Designing a nanobody against a glyoxalase from an Oscillospiraceae bacterium

The site on this Oscillospiraceae glyoxalase posed a mixed chemical problem. Its strands and loops presented aromatic and aliphatic side chains among polar groups and charges of both signs, so a binder had to cover nonpolar surface without stranding groups that would otherwise bond to water.

Target sequence: MKLKSVLIVVKDIEKSRKFYHDLFGIDLVLDNDGNMILTEGLVLQDERIWKNFLGKDIVSKSNSCELYFEEQDIEAFIEKLERMYPNIEYVNRLMTHSWGQRVIRFYDLDGNLIEVGTPV

Starting nanobody: QVQLAESGGGLVQAGGSLRLSCAASGRDANVNPDGWFRQAPGKERDFVAGIDPGRGMTYYADSVKGRFTITRDNYKNTLYLQMDSLKPEDTAVYYCKGYEIDSESGDYYDVWGQGTLVTVSS

Predicted structure:
């Protein structure tokens, strides 16, 4: 068995596609009108479609899932993040773990949790 | 204010073992212990071991690798350091370290324990 994809729910699929491209270089693979398959196994899913499909509410900022990215130059990443998305909401600003890894955590445009950390 | 509380230090002969514990104390234990440091007399505080609570990865200083084991009880938010094959060079005050995140600002703060003395006699 293999993990094939991770689906995240978004309110504005074009803005989210741009967000993930701008920050992480993730590219569009297939646009299925309200569902976008991106590189790295990431799938963007329109919230209204997903709510109707599941029959359940979508919970923003649930913290039940996290996307993790590695970034060698985390200061340059933070500068880009704040320049391009000045209203971004941090969960934690830049911190250093005991083993020397530096990390930030923030929400994407829809409250999906992201962590960016230096390579270990 | 929440503090980290270390226990388990003491005097032990070379080749012996000790187990250190670190628990967050206080009413709101939002402190996340993630590592151990030590300070020998006349030296700077040095990293010993760390554990990533989310991914379960462990990290060790070269001087302790293979002899020390860091573990975490995530349910109790308690950090442990099992120290085996102790050497006189391991004599130091051992500090637990964690962090706290201000939930409103996202600001990060280091949190240190008061330390527990480990003395390894030859």
């Amino acid at each position: 068995m293999k993990l094939k994809s991770v689906l995240i729910v978004v309110k504005d699929i074009e803005k989210s596609r741009k967000f993930y491209h701008d920050l992480f270089g993730i590219d569009l693979v297939l646009d299925n009108d309200g569902n976008m398959i991106l590189t790295e196994g990431l799938v963007l899913q329109d919230e209204r479609i997903w709510k109707n499909f599941l029959g359940k509410d979508i919970v923003s900022k649930s913290n039940s899932c996290e996307l993790y990215f590695e970034e060698q130059d985390i200061e340059a990443f933070i500068e880009k993040l704040e320049r391009m998305y000045p209203n971004i909401e941090y969960v934690n600003r830049l911190m250093t773990h005991s083993w020397g890894q530096r990390v930030i955590r923030f929400y994407d445009l829809d409250g999906n949790l992201i962590e960016v950390g230096t390579p270990v | 204010q929440v503090q980290l509380a270390e226990s388990g230090g003491g005097l032990v002969q070379a080749g012996g073992s000790l187990r250190l514990s670190c628990a967050a104390s206080g009413r709101d234990a939002n402190v996340n212990p993630d590592g151990w440091f030590r300070q020998a007399p006349g030296k700077e505080r040095d990293f010993v071991a760390g554990i990533d609570p989310g991914r379960g990865m462990t990290y060790y200083a070269d001087s302790v690798k293979g002899r020390f084991t860091i573990t975490r009880d995530n349910y109790k938010n308690t950090l442990y350091l099992q120290m085996d094959s102790l050497k006189p060079e391991d004599t130091a005050v051992y500090y637990c370290k964690g962090y706290e995140i201000d939930s409103e600002s996202g600001d990060y703060y280091d949190v240190w324990g008061q330390g527990t003395l480990v003395t390894v006699s030859s």

All structures and outcomes were computed predictions, with binding judged from a model of the interface and never measured. Residues are numbered sequentially along each chain, without an antibody scheme.

At the outset, nanobody Asp34 hydrogen-bonded to target His97 and Ser98, while framework Phe37 and Phe47 lay against the target's Ser98–Trp99 loop. In CDR2, Asp52 and Tyr59 also met target Trp99, and Arg55 paired with target Glu66 and Glu115. CDR3 ran alongside target residues Asn92 to His97. Each candidate carried nanobody substitutions made on the best design so far, called the baseline.

1. The p.Tyr59Phe candidate ranked higher and became the baseline. With or without its hydroxyl, this CDR2 ring rested on target Trp99 and Val120, a nonpolar patch that may have suited phenylalanine better. Elsewhere, binder Met57 gained contact with Val120, and binder Tyr108 lost its hydrogen bond to the backbone of target Thr96.

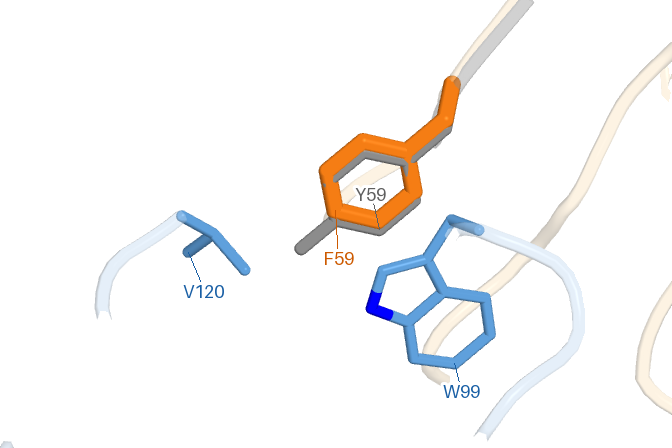
The p.Tyr59Phe substitution beside target Trp99 and Val120, with the old side chain gray, the new one orange and target residues blue. Each close-up shows one of several predicted models, with close polar atoms joined by dashes; the description keeps to bonds found in a majority of the models.

2. With p.Asp107Glu, the ranking was essentially unchanged, and the baseline stood. The longer CDR3 side chain kept the salt bridge to target Arg93 and added packing against it, to no evident benefit.

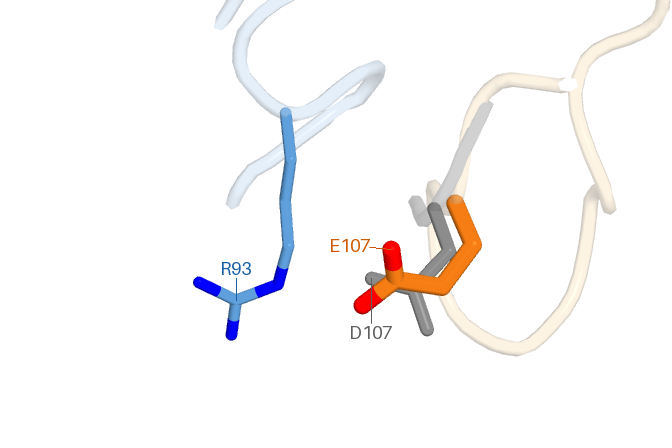
The p.Asp107Glu substitution beside target Arg93.

3. The combination p.Gly35Leu/p.Ser105Trp/p.Gly106Glu ranked far lower and could not be placed reliably on the target. Previously, CDR1 Gly35 had grazed target Ser98, and CDR3 residues 105 and 106 had hydrogen-bonded through their backbones to target Arg93. Added bulk may have crowded these positions, although no single substitution could be blamed.

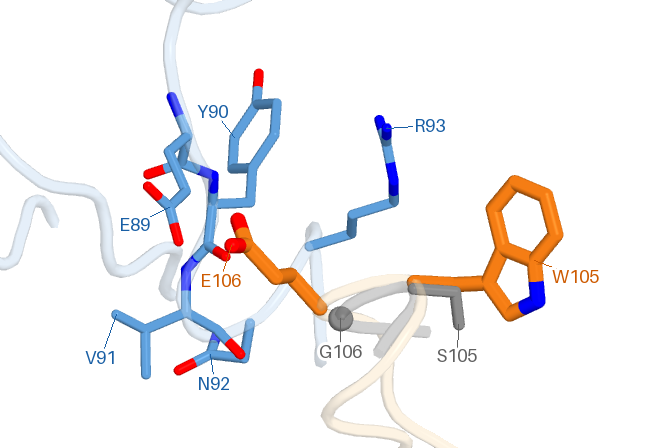
The p.Gly106Glu and p.Ser105Trp substitutions, laid onto the earlier pose, with target Glu89 through Arg93.

4. Candidate p.Asn32Asp/p.Gly54Arg/p.Gly106Ala ranked higher, and all three substitutions were carried forward. Ala106 preserved the main-chain hydrogen bond with target Arg93 and added packing against target Tyr90, Val91 and Asn92. CDR1 residue 32 had no stable contact before or after, while the new CDR2 arginine approached the like charge of target Arg105. The alanine methyl was thus the most plausible contributor, though it was not tested alone.

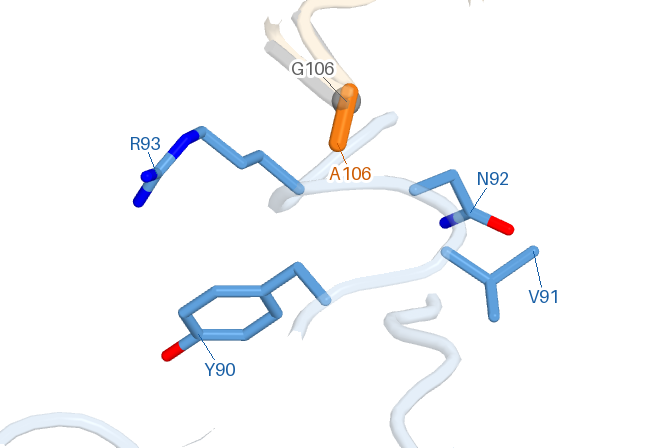
The p.Gly106Ala substitution with target Tyr90, Val91, Asn92 and Arg93.

5. On the new baseline, p.Asp107Glu again ranked about level and was not retained. Either acid paired with target Arg93, suggesting that glutamate's extra packing counted for little.

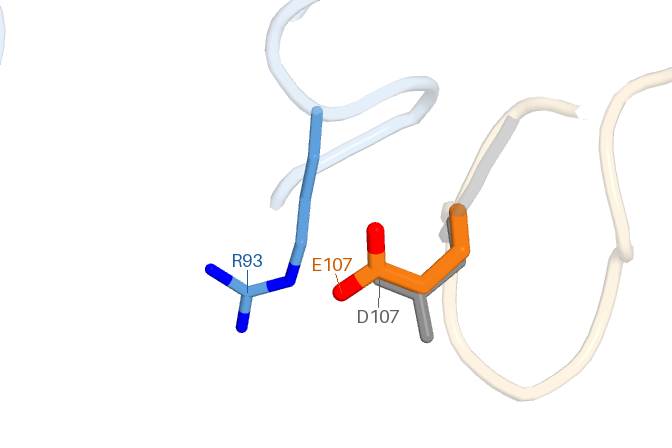
Target Arg93 and the p.Asp107Glu substitution.

6. The ranking also held steady with p.Arg54Leu, so arginine stayed. Leucine removed the like-charge approach to target Arg105 and only brushed that residue, implying that any repulsion had been cheap.

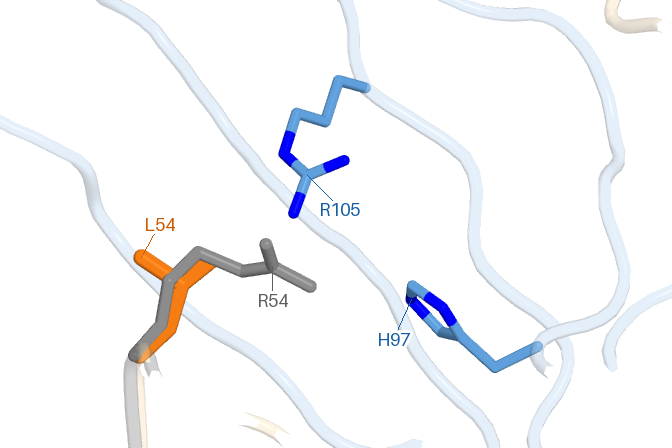
The p.Arg54Leu substitution with target His97 and Arg105.

7. The single substitution p.Ile101Glu ranked far lower. In CDR3, isoleucine had packed against target Asn92, whereas glutamate scarcely reached target Val91. Binder Ala106 lost its packing on both residues, although binder Tyr108 gained contact with Asn92. A nonpolar side chain at 101 probably helped to seat the loop in a way that a strongly hydrated carboxylate could not.

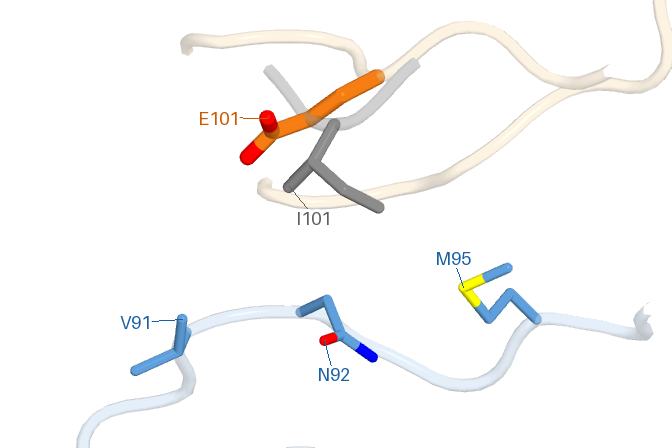
The p.Ile101Glu substitution with target Val91, Asn92 and Met95.

8. Candidate p.Gly50Thr/p.Ile51Met/p.Arg54Ile/p.Ser105Phe ranked far below the baseline, with no dependable binding geometry. CDR2 Gly50 and Ile51 had lightly touched target Trp99, Arg54 had lain near target Arg105, and the Ser105 backbone had bonded to target Arg93. Crowding around the tryptophan was one possible cause, but the effects could not be separated.

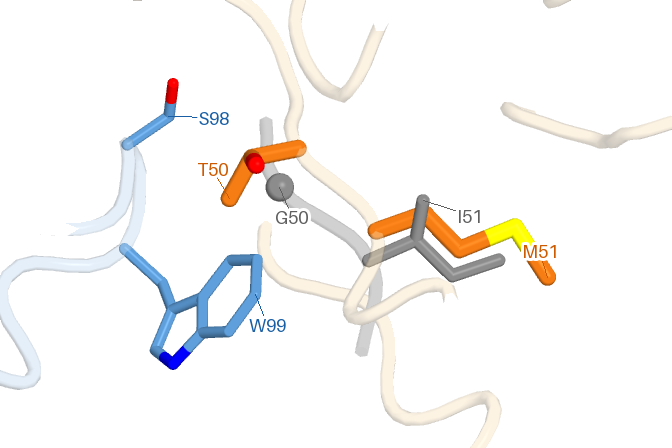
The p.Gly50Thr and p.Ile51Met substitutions with target Ser98 and Trp99.

9. For p.Pro33Ile/p.Ile101Leu/p.Ser105Leu, the rank was about the same, and the baseline was kept. Leu101 maintained packing on target Asn92, consistent with a preference for nonpolar side chains there. Residue 33 still lacked a stable contact, and Leu105 lost the backbone bond to target Arg93. Binder Lys97 gained a hydrogen bond to target Ser98, perhaps offsetting losses elsewhere, including the salt bridge from binder Asp107.

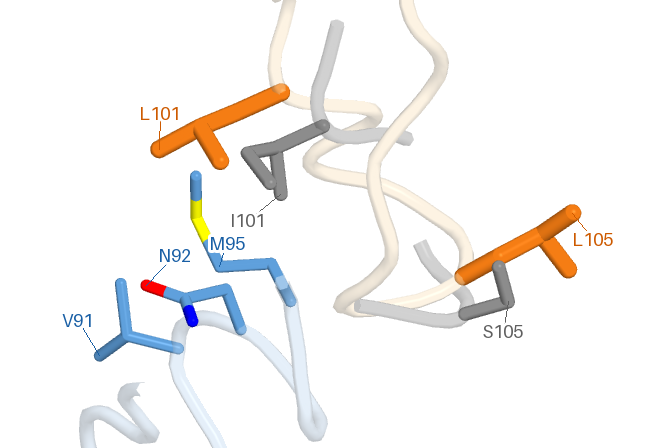
The p.Ile101Leu and p.Ser105Leu substitutions with target Val91, Asn92 and Met95.

10. Introducing p.Asp34Gln/p.Gly35Lys/p.Asp52Glu lowered the rank sharply and left the pose uncertain. Asp34 had hydrogen-bonded to target His97 and Ser98, Gly35 had bordered Ser98, and both aspartates had contacted target Trp99. The longer side chains may not have fitted together around this loop.

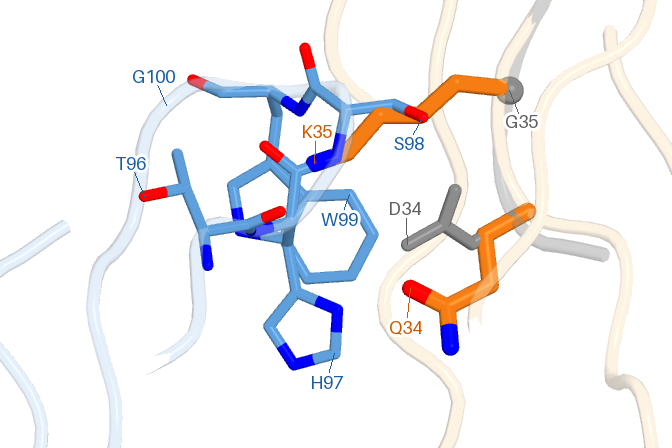
The p.Asp34Gln and p.Gly35Lys substitutions, laid onto the earlier pose, with target Thr96 through Gly100.

11. The p.Phe59Ser candidate ranked lower. Phenylalanine had covered target Trp99 and Val120, but serine made only glancing contact with the tryptophan. It was presumably too small and polar for this patch.

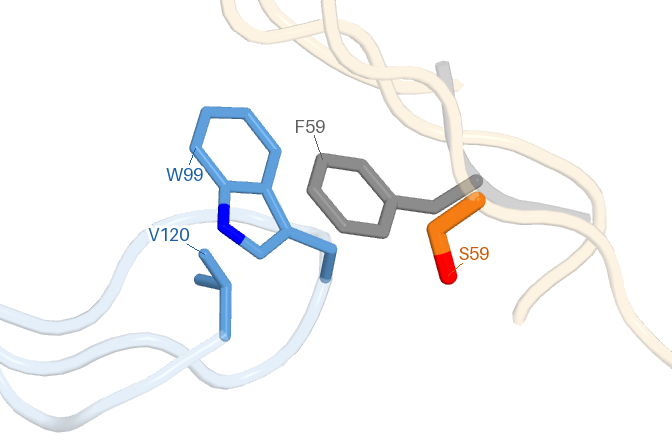
The p.Phe59Ser substitution with target Trp99 and Val120.

12. Together, p.Met57Val/p.Asp107Glu/p.Tyr108Ile ranked below the baseline. The shorter CDR2 residue 57 lost target Val120, and CDR3 residue 108 exchanged target Leu94 for Asn92 while keeping Met95. Because Glu107 retained its salt bridge and had been neutral alone, the altered packing at 57 or 108 was the likelier cause.

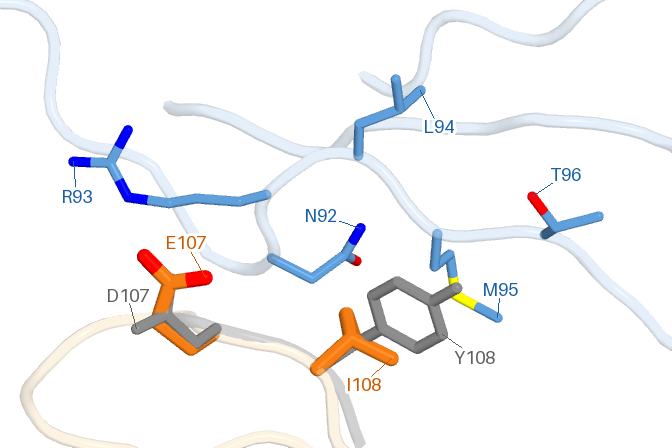
The p.Tyr108Ile and p.Asp107Glu substitutions with target Asn92 through Thr96.

13. Candidate p.Phe59Leu/p.Ser105Gly/p.Tyr108Glu ranked much lower and yielded no trustworthy pose. It removed the rings that had met target Trp99 and Val120 on one side and target Leu94 and Met95 on the other. Lost packing, a charge beside nonpolar surface and a looser backbone near target Arg93 could each have contributed.

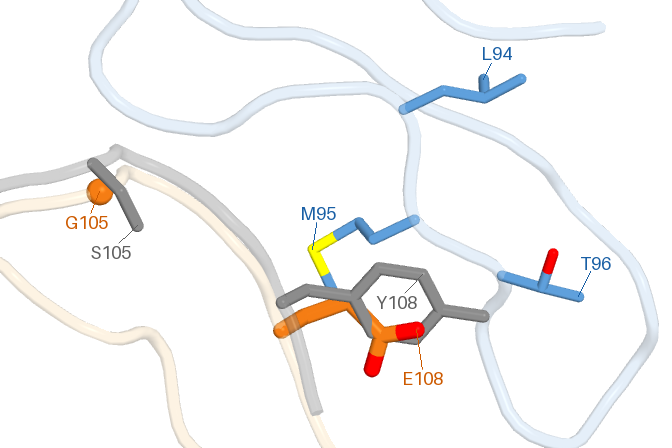
The p.Tyr108Glu and p.Ser105Gly substitutions with target Leu94, Met95 and Thr96.

14. With p.Asp34Asn alone, the design ranked far lower. Asparagine still contacted target Trp99 and hydrogen-bonded to target Ser98, but the bonds to target His97 and the Ser98 backbone disappeared. Since the amide is nearly the same size as the acid, the result pointed to the carboxylate's charge and hydrogen-bond acceptors.

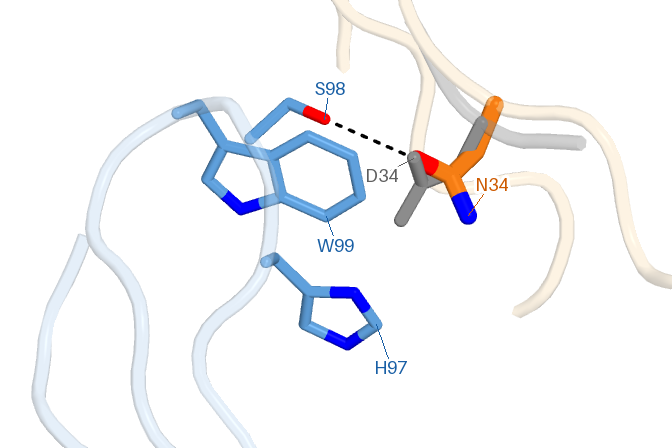
The p.Asp34Asn substitution with target His97, Ser98 and Trp99.

15. The set p.Arg54Gly/p.Phe59Tyr/p.Ser105Leu/p.Ala106Gly ranked lower. Backbone bonds to target Arg93 survived, and the like charge near target Arg105 was gone. However, Gly106 gave up the packing on target Tyr90 through Asn92, and binder residues 57 and 59 both lost target Val120. This supported the earlier readings of Phe59 and Ala106 without isolating either.

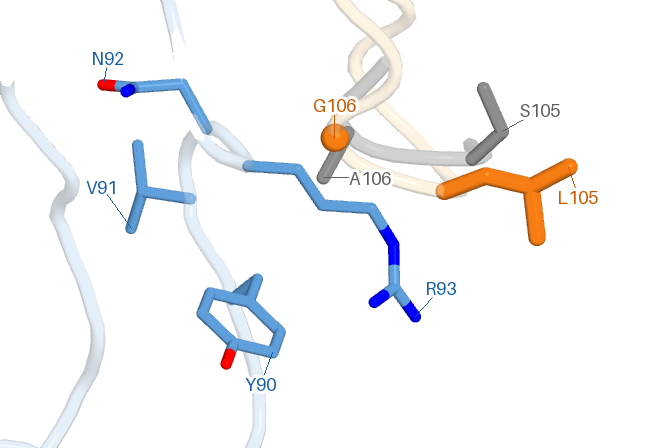
The p.Ala106Gly and p.Ser105Leu substitutions with target Tyr90 through Arg93.

16. Substitution p.Arg55Trp gave a lower rank. Arginine had lain against target Tyr68 and formed a salt bridge with target Glu115, whereas tryptophan merely skimmed Tyr68. Binder Arg54 took over the salt bridge, which apparently did not replace the combined packing and charge of Arg55.

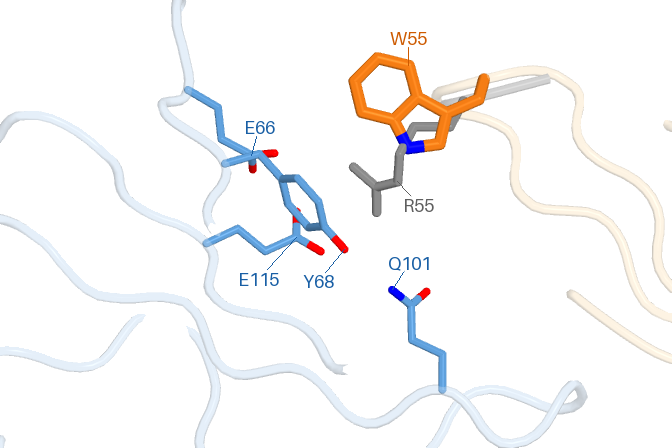
The p.Arg55Trp substitution with target Glu66, Tyr68, Gln101 and Glu115.

17. Candidate p.Pro33Ile/p.Met57Lys/p.Asp107Glu/p.Tyr109Lys ranked higher and became the baseline. Lys57 packed against target Val120, as methionine had, and added a hydrogen bond to its backbone. Glu107 again paired with and packed against target Arg93, and binder Lys97 gained contact with target Ser98. Residues 33 and 109 had no stable contacts before or after. Lys57 offered the most direct explanation, though it was not examined separately.

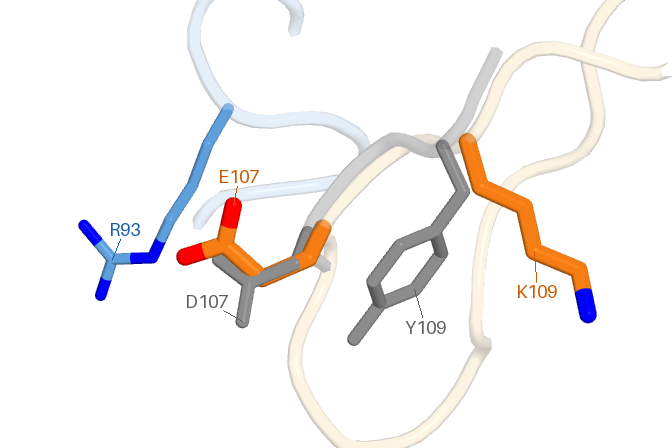
The p.Asp107Glu and p.Tyr109Lys substitutions, with target Arg93.

This last candidate was the best overall, ranking far higher than the start with a confidently predicted interface. It carried p.Asn32Asp/p.Pro33Ile/p.Gly54Arg/p.Met57Lys/p.Tyr59Phe/p.Gly106Ala/p.Asp107Glu/p.Tyr109Lys.

Final nanobody: QVQLAESGGGLVQAGGSLRLSCAASGRDANVDIDGWFRQAPGKERDFVAGIDPRRGKTFYADSVKGRFTITRDNYKNTLYLQMDSLKPEDTAVYYCKGYEIDSESAEYKDVWGQGTLVTVSS

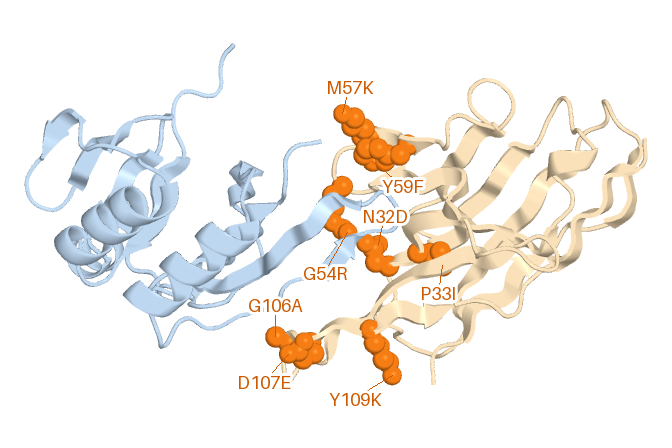
The final complex, with the target pale blue, the binder pale orange and side chains that differ from the start as orange spheres.

Around the target's His97–Trp99 segment, the predictions favored aspartate at binder position 34 for hydrogen bonding and phenylalanine at 59 to span target Trp99 and Val120. They also favored arginine at 55 against target Tyr68 and Glu115 and, less certainly, a long side chain such as lysine at 57. In CDR3, they favored an aliphatic residue at 101 and accepted either acid at 107, while combined substitutions pointed to alanine at 106 and tyrosine at 108. Binder Phe37, Phe47 and Tyr99 supplied further packing but were never varied. The predictions disfavored neutralizing position 34, placing an acid at 101, shrinking 59 to serine or putting tryptophan at 55. Enlarging binder Gly35 or Gly50 also appeared risky, although both were changed only alongside other residues.